How does a small helical protein grip a surface that mixes greasy side chains, scattered charges and exposed backbone? It has to bury the nonpolar parts while replacing the hydrogen bonds that polar groups lose when water leaves. The target here is an IclR-family DNA-binding transcriptional regulator from Actinomycetes. Every structure and outcome below is a computed prediction, and none comes from an experiment.

Target sequence: MAVHTRILSVLAAFSTERPNLTLSEISRLTGLPKGTAHRIVTQLVDWGALERDERHYVIGLKMFEIGTLAPRAYRHRSRILPFLEEAAAATGADVMLAVLDKDQAVLVEHLVGRRAVALAAGLGERLPLHASGVGHVMLAFGPAELLNLVCSRPLTPVTSRTITDPAELRAVVARVREAGVAVVPHSMVPGTVSVAAPIFAERHALAGVMLFVAPVARTNTALFAKTALRISHRISAALCAAES

Starting binder, the first running best: MRRYLRRLFRALLSYYSIRQAIYYLIRYADSPDDFVSAFLDYLDDTGDDDFTDEVEEALESLIASFRRFGRNSYNRRYIRFLERLLRELRRRR

Predicted structure:
């Protein structure tokens, strides 16, 4: 395992759970001597990667600016985004795009719907593959070894409905593979349903996963899944046409 | 926090609709007071009454949406932030 550089370890200390940190907390979390941490933090503030807020430091807006470029590096994004906008307008649901990074799903686009719900996760956050509809689609249609890798580790519960048994996860993934879509009520936020559909590029390569999230109440789940699948097929067709 | 959130809102508006930018600003704020203060500072800096009207419309829309979908802790938190801001906007005219 590669050792983080000292600068990268300071940035890695920040998370959704710890969005602001004091110098002492940074020193403790990184294992760096306080003087060393202070010099690094000062350089990061000077560059704009961190910003000072009284006794705390936060991730600076320069990191946001740079981070907005990352989705543009996904080669399919410009073709997918108009379809996401159409889907959000047509359904009123929150619509997201997730991409697979190693063994986790990363949300790279989010369109807030007219029927907006509070979400536990937002842009740039990672979703566990076993605990989300996005993850089930990635396990079903992504790299073949991924399911075995995920099942080889503890399946940490996120909600009372999270699948924690590897055999159950394999069964769910098999059903998703057969159905072409994942429908997961109450998976991350109680009272919501998520519907996830794969987006394929040439040679059935998984390019991403489109995710719809809506309140479980007053949502026709079957129609919702059908709409998601139809739109995902249109996106996949568009990506394959462009690659020719 | 207030200055940071104001600058964040400006950046979010470069990429998102007013509705989406407001939704995301709440996720980054620690408290309703921080959220409201930063937002009002932004509005005062711009001085755009048409934009303020659009914000009120977006707030009413978001509040209505969150209220419709239950009493879970996530929705109550969002409603609290949005209602506090809407109340302040209406008080200021």
């Amino acid at each position: 395992m590669a050792v983080h550089t000292r600068i990268l370890s300071v940035l890695a200390a920040f998370s959704t759970e710890r969005p602001n940190l004091t110098l002492s907390e940074i020193s403790r979390l990184t294992g760096l001597p306080k003087g060393t941490a202070h010099r690094i933090v000062t350089q990061l503030v000077d560059w704009g990667a961190l910003e000072r807020d009284e006794r705390h430091y936060v991730i600076g807006l320069k990191m946001f600016e740079i981070g907005t470029l990352a989705p543009r590096a996904y080669r399919h994004r410009s073709r997918i985004l108009p379809f996401l906008e159409e889907a959000a307008a047509a359904t009123g649901a929150d619509v997201m795009l997730a991409v697979l990074d190693k063994d986790q799903a990363v949300l790279v686009e989010h369109l807030v719907g007219r029927r907006a719900v509070a979400l536990a996760a937002g842009l740039g956050e990672r979703l566990p593959l076993h605990a989300s509809g996005v993850g089930h689609v990635m396990l079903a249609f992504g790299p073949a070894e991924l399911l075995n890798l995920v099942c080889s580790r503890p399946l940490t519960p996120v909600t009372s409905r999270t699948i924690t048994d590897p055999a159950e996860l394999r069964a769910v993934v098999a059903r998703v593979r057969e159905a072409g879509v994942a429908v997961v009520p109450h998976s991350m936020v109680p009272g919501t349903v998520s519907v996830a559909a794969p987006i394929f590029a040439e040679r059935h390569a998984l390019a991403g996963v489109m995710l719809f999230v809506a309140p479980v109440a007053r949502t026709n789940t079957a129609l919702f899944a059908k709409t998601a699948l139809r739109i995902s097929h249109r996106i996949s067709a568009a990506l394959c046409a462009a690659e020719s | 926090m207030r200055r940071y959130l104001r600058r964040l809102f400006r950046a979010l508006l470069s990429y998102y609709s007013i509705r989406q930018a407001i939704y995301y600003l709440i996720r980054y704020a620690d408290s309703p007071d921080d959220f409201v203060s930063a937002f009002l500072d932004y509005l005062d800096d711009t001085g755009d009454d048409d934009f303020t009207d659009e914000v009120e419309e977006a707030l009413e829309s978001l509040i209505a949406s969150f209220r419709r979908f239950g009493r879970n802790s996530y929705n109550r938190r969002y409603i609290r932030f949005l209602e506090r801001l809407l109340r302040e906007l209406r008080r200021r005219r």

## Mutant 1

What does Ala11Glu do in the binder's first helix? Predicted affinity falls. Ala11 rests against target Phe64, and the mutant cannot be placed on the target with confidence. A larger, charged side chain probably suits this nonpolar spot poorly.

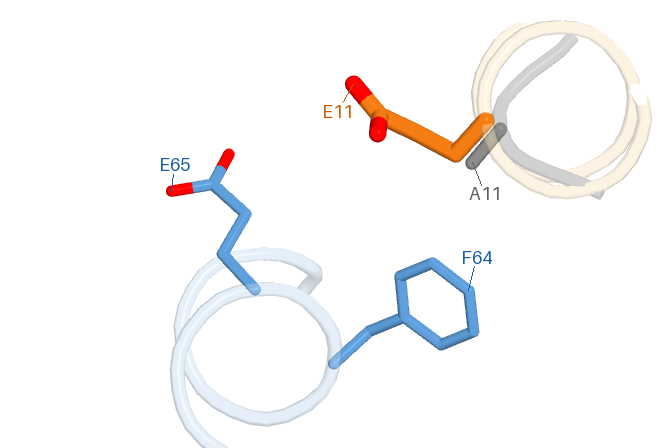
Ala11Glu near target Phe64 and Glu65, with the old side chain in gray, the new one in orange and target residues in blue. Throughout, dashed lines are the polar contacts of just the one model drawn; only those that persist from model to model count as bonds in the text.

## Mutant 2

How does the neighboring mutation Leu12Met fare? It is predicted to strengthen binding and becomes the running best. Both side chains lie against target Phe64, but binder Tyr24 now meets target Gly122 and hydrogen-bonds to the Leu123 backbone, while binder Asn75 bonds to the target's Ala118 backbone. Flexible methionine may let the binder settle closer.

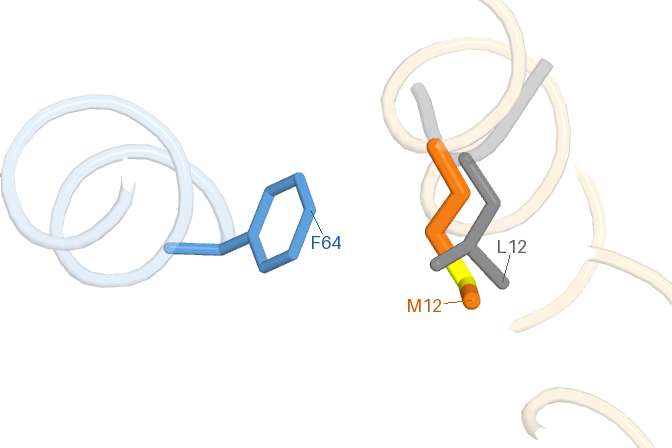
Leu12Met beside target Phe64.

## Mutant 3

What follows from Thr46Arg in helix 3? The calculation favors it, so it is carried forward. Neither residue steadily touches the target. Elsewhere, binder Phe69 trades target Arg115 for Gly191 and Thr192, and the new bond from binder Asn75 disappears. These mixed changes do not explain the gain.

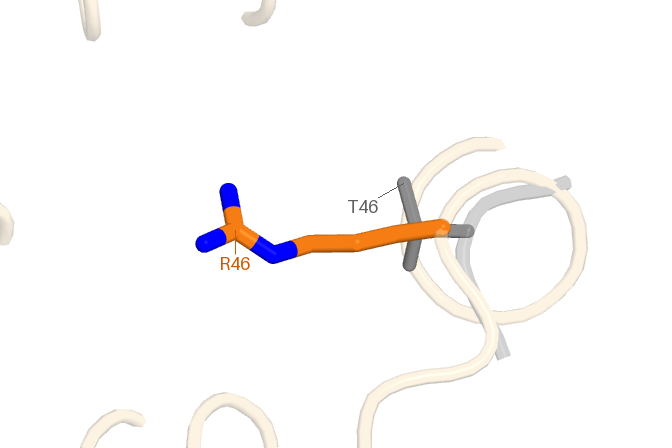
Thr46Arg, with no target residue close enough to draw.

## Mutant 4

What happens with Leu8Lys and Phe66Pro together? Predicted affinity falls sharply. Leu8 lies against target Leu61 and Phe64, and Phe66 covers target Ala116, Val117 and Ala118; the mutant has no reliable modelled position. Lysine brings charge to a greasy patch and proline can disrupt helix 4, so either could be responsible.

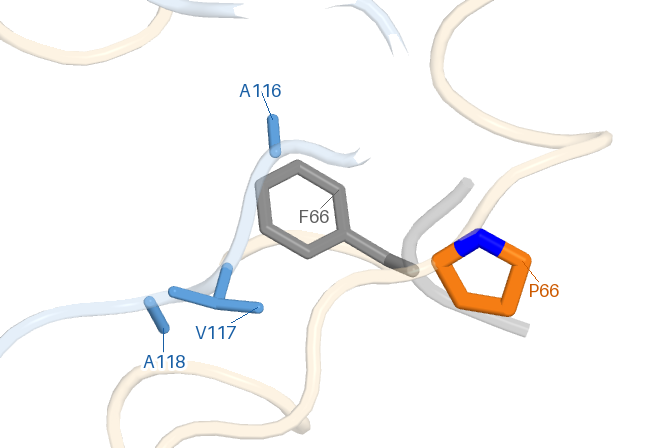
Phe66Pro, laid onto the earlier design's pose, with target Ala116, Val117 and Ala118.

## Mutant 5

What is the effect of Arg27His in helix 2? It is predicted to weaken binding greatly. Arg27 hydrogen-bonds to the target's Leu119 backbone and forms a salt bridge with Glu125, whereas histidine only grazes target Thr16. Shorter and mostly neutral, it probably lacks the reach and charge for either job. Binder Tyr24 also loses its hold on target Gly122 and Leu123.

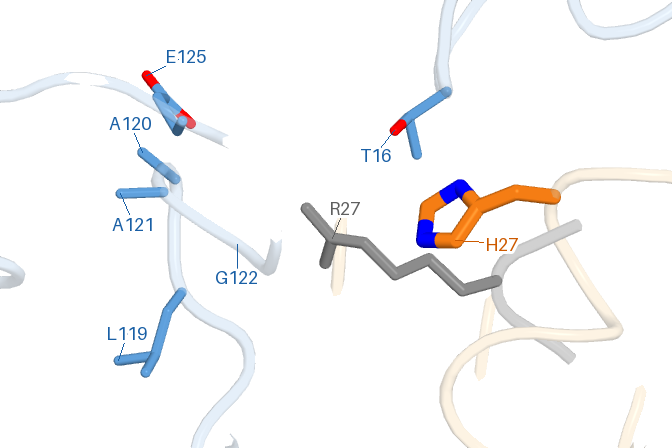
Arg27His with target Thr16, Leu119, Ala120, Ala121, Gly122 and Glu125.

## Mutant 6

How do Phe66Tyr and Asn75Glu compare with the running best? The pair is inferior by the score. Tyrosine keeps phenylalanine's contacts with target Ala116 through Ala118, and glutamate, like asparagine, just brushes Ala118. Binder Phe69, however, loses target Val117, Gly191 and Thr192. The added hydroxyl or charge may unsettle this region, but their effects cannot be separated.

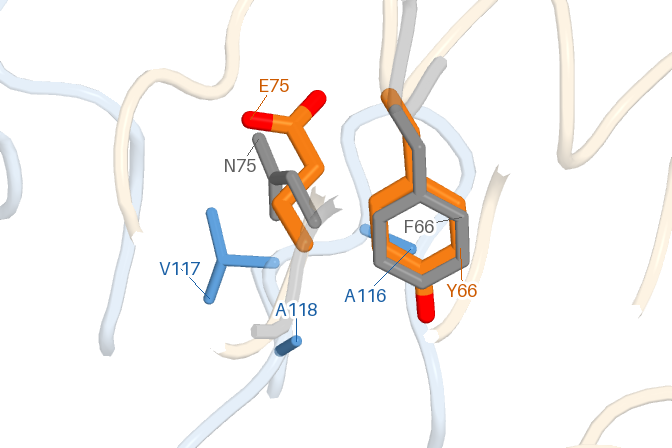
Phe66Tyr and Asn75Glu near target Ala116, Val117 and Ala118.

## Mutant 7

What does Ala11Pro do to helix 1? Predicted affinity drops steeply. Proline still touches target Phe64, but binder Tyr15 and Tyr16 lose that ring. Lacking an amide hydrogen, proline likely distorts the helix. Together with the glutamate result, this suggests that position 11 prefers a small, nonpolar, helix-friendly residue.

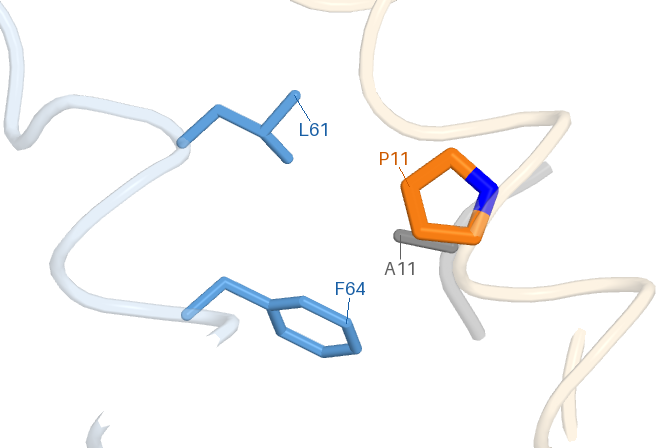
Ala11Pro with target Leu61 and Phe64.

## Mutant 8

What comes of combining Gln20Thr and Ser61Ile? They are predicted to boost binding, and both join the running best. Threonine keeps glutamine's hydrogen bond to the target's His110 backbone, adds one to the Val112 backbone, and leans on Val112 instead of Leu111. Isoleucine reaches target Arg114, where serine has no steady partner. A short hydroxyl side chain plausibly suits exposed backbone, and isoleucine may cover arginine's hydrocarbon stem, but neither is tested alone.

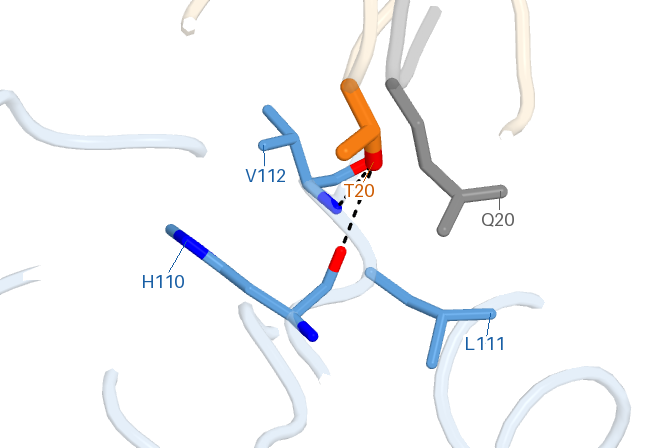
Gln20Thr with target His110, Leu111 and Val112.

## Mutant 9

Where do Leu8Trp and Tyr74Pro lead? The calculation disfavors them. Tryptophan extends leucine's contact with target Leu61 to Gly60 and Phe64, while proline gives up tyrosine's contacts with target Ala118 and Ala120. The binder shifts on the target, and its Tyr4 leaves target Leu61. Crowding by tryptophan or a proline in helix 5 could each account for the decline.

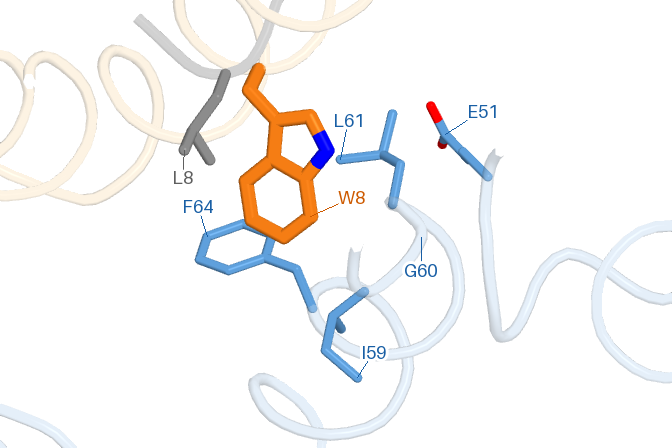
Leu8Trp with target Glu51, Ile59, Gly60, Leu61 and Phe64.

## Mutant 10

What do Met12Trp and Tyr23Phe change? They are predicted to diminish binding. Tryptophan presses against target Phe64 and Leu123, where methionine by now only skims Phe64. Phenylalanine retains target His110 and Val112 but loses tyrosine's contact with Ala118 and its hydrogen bond to the Leu119 backbone. The missing hydroxyl is a plausible cause, though tryptophan's bulk may contribute.

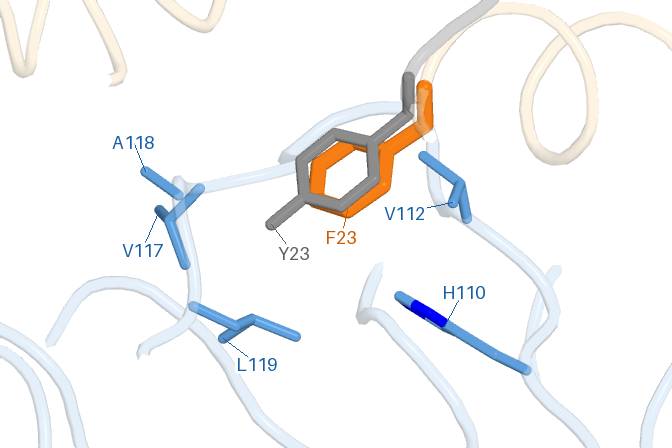
Tyr23Phe with target His110, Val112, Val117, Ala118 and Leu119.

## Mutant 11

How does Arg27Phe fare in helix 2? Predicted affinity falls. Phenylalanine makes only glancing contact with target Leu119, forfeiting arginine's backbone hydrogen bond there and its salt bridge to Glu125. As with histidine, a ring seems a poor substitute for a long, positively charged hydrogen-bond donor.

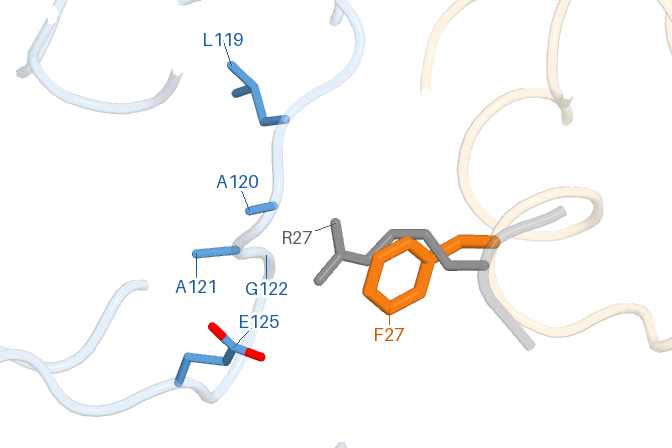
Arg27Phe with target Leu119, Ala120, Ala121, Gly122 and Glu125.

## Mutant 12

What does Leu40Ile do in helix 3? Predicted affinity is essentially unchanged, and the running best stands. Neither isomer has a lasting contact with the target, so the interface probably feels little of the swap.

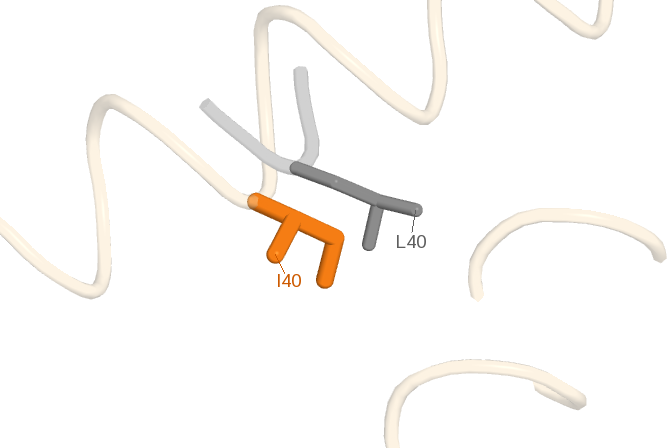
Leu40Ile, with no target residue near enough to show.

## Mutant 13

What about Met1Asn and Tyr4Trp at the binder's amino terminus? The score is about level, so neither is kept. Position 1 loses its backbone hydrogen bond to target Asp53. Tryptophan retains target Val58 but drops tyrosine's contacts with Glu51 and Leu61 and its bond to the Ile59 backbone. That these losses cost so little suggests a forgiving edge of the interface.

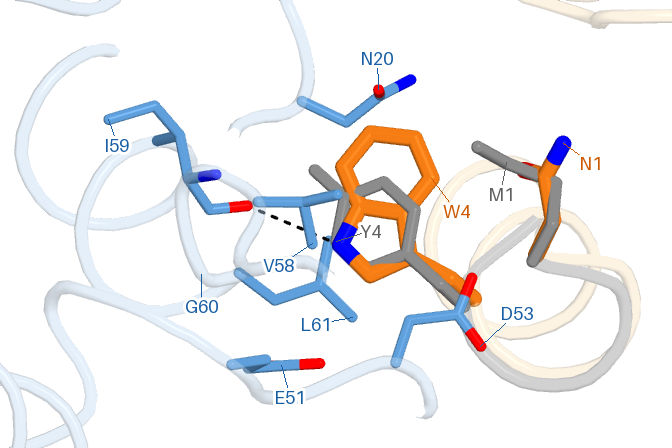
Tyr4Trp and Met1Asn with target Asn20, Glu51, Asp53, Val58, Ile59, Gly60 and Leu61.

## Mutant 14

What results from Arg19Lys with Leu62Ala? The calculation strongly disfavors the pair. Lysine preserves arginine's hydrogen bond to the target's Val112 backbone but not its snug fit against Val112 and Gly113, and alanine loses leucine's light touch on the same loop. Binder Thr20 also lets go of target Val112, and binder Ile61 of target Arg114. Two smaller side chains may leave the loop unsupported, though the share of each is unknown.

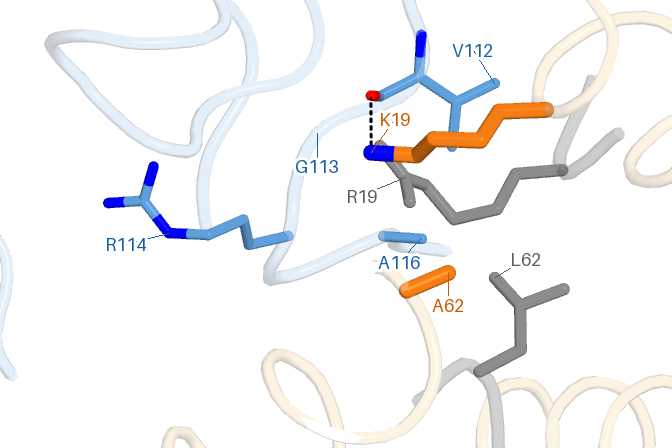
Arg19Lys and Leu62Ala with target Val112, Gly113, Arg114 and Ala116.

## Mutant 15

How do Asp30Gln and Phe66Ser fare together? They are predicted to weaken binding. Loop residue Asp30 only brushes target Asn20, whereas glutamine rests against it and hydrogen-bonds to target His56. Serine, however, abandons phenylalanine's patch from target Ala116 to Ala118, and binder Tyr23 loses its bond to the target's Leu119 backbone. Removing the ring probably outweighs the new polar contact.

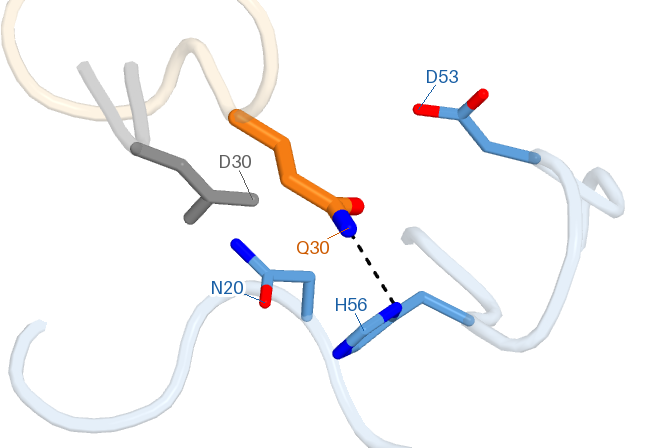
Asp30Gln with target Asn20, Asp53 and His56.

## Mutant 16

What happens when Asp30Gln is paired with Ile63Val? Predicted affinity rises, and both mutations are kept. Glutamine just skims target Asn20 and Asp53, and neither residue at position 63 steadily meets the target. Removing a negative charge near target Asp53 might help, but the contacts give no clear explanation. The result does point to Phe66Ser as the likelier liability in the previous mutant.

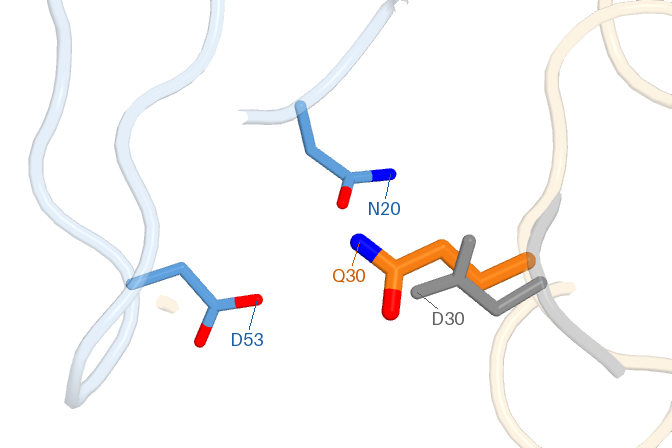
Asp30Gln with target Asn20 and Asp53.

## The resulting design

Mutant 16 is the overall best, carrying Leu12Met, Gln20Thr, Asp30Gln, Thr46Arg, Ser61Ile and Ile63Val. It is far superior to the start by the score, and its interface is predicted with confidence.

Final binder: MRRYLRRLFRAMLSYYSIRTAIYYLIRYAQSPDDFVSAFLDYLDDRGDDDFTDEVEEALEILVASFRRFGRNSYNRRYIRFLERLLRELRRRR

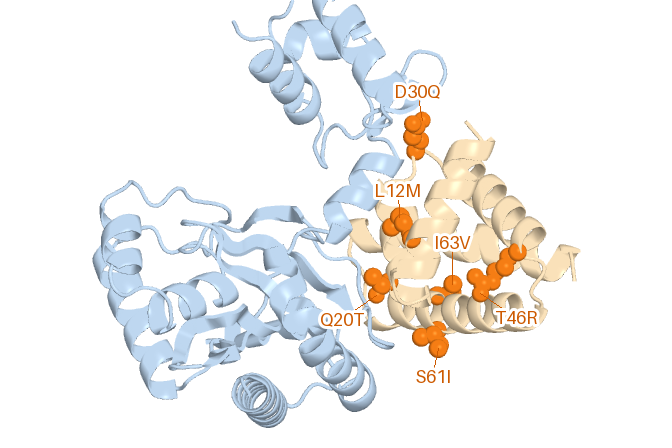
The final complex, with the target in pale blue, the binder in pale orange and side chains that differ from the start as orange spheres.

## What this target wants

The predictions favor a nonpolar face on the binder's first helix, with small Ala11, flexible Met12 and the rings of Tyr15 and Tyr16 around target Phe64. On helix 2 they favor side chains that hydrogen-bond to the target's backbone from His110 to Leu123: Arg19, Thr20, Tyr23, Tyr24 and Arg27. The evidence is clearest for Arg27, which also pairs with target Glu125 and is the only one of these mutated alone. On helix 4, the favored design sets Ile61 against target Arg114 and Phe66 over target Ala116 through Ala118, although both are judged only from paired mutations.

The calculations disfavor charge at binder position 11, proline in the contacting helices, rings in place of Arg27, and mutants that trim the side chains lining the target's loop. Tryptophan at binder position 8 or 12 adds contacts without a predicted gain in the pairs tried, so extra contact alone is a poor guide.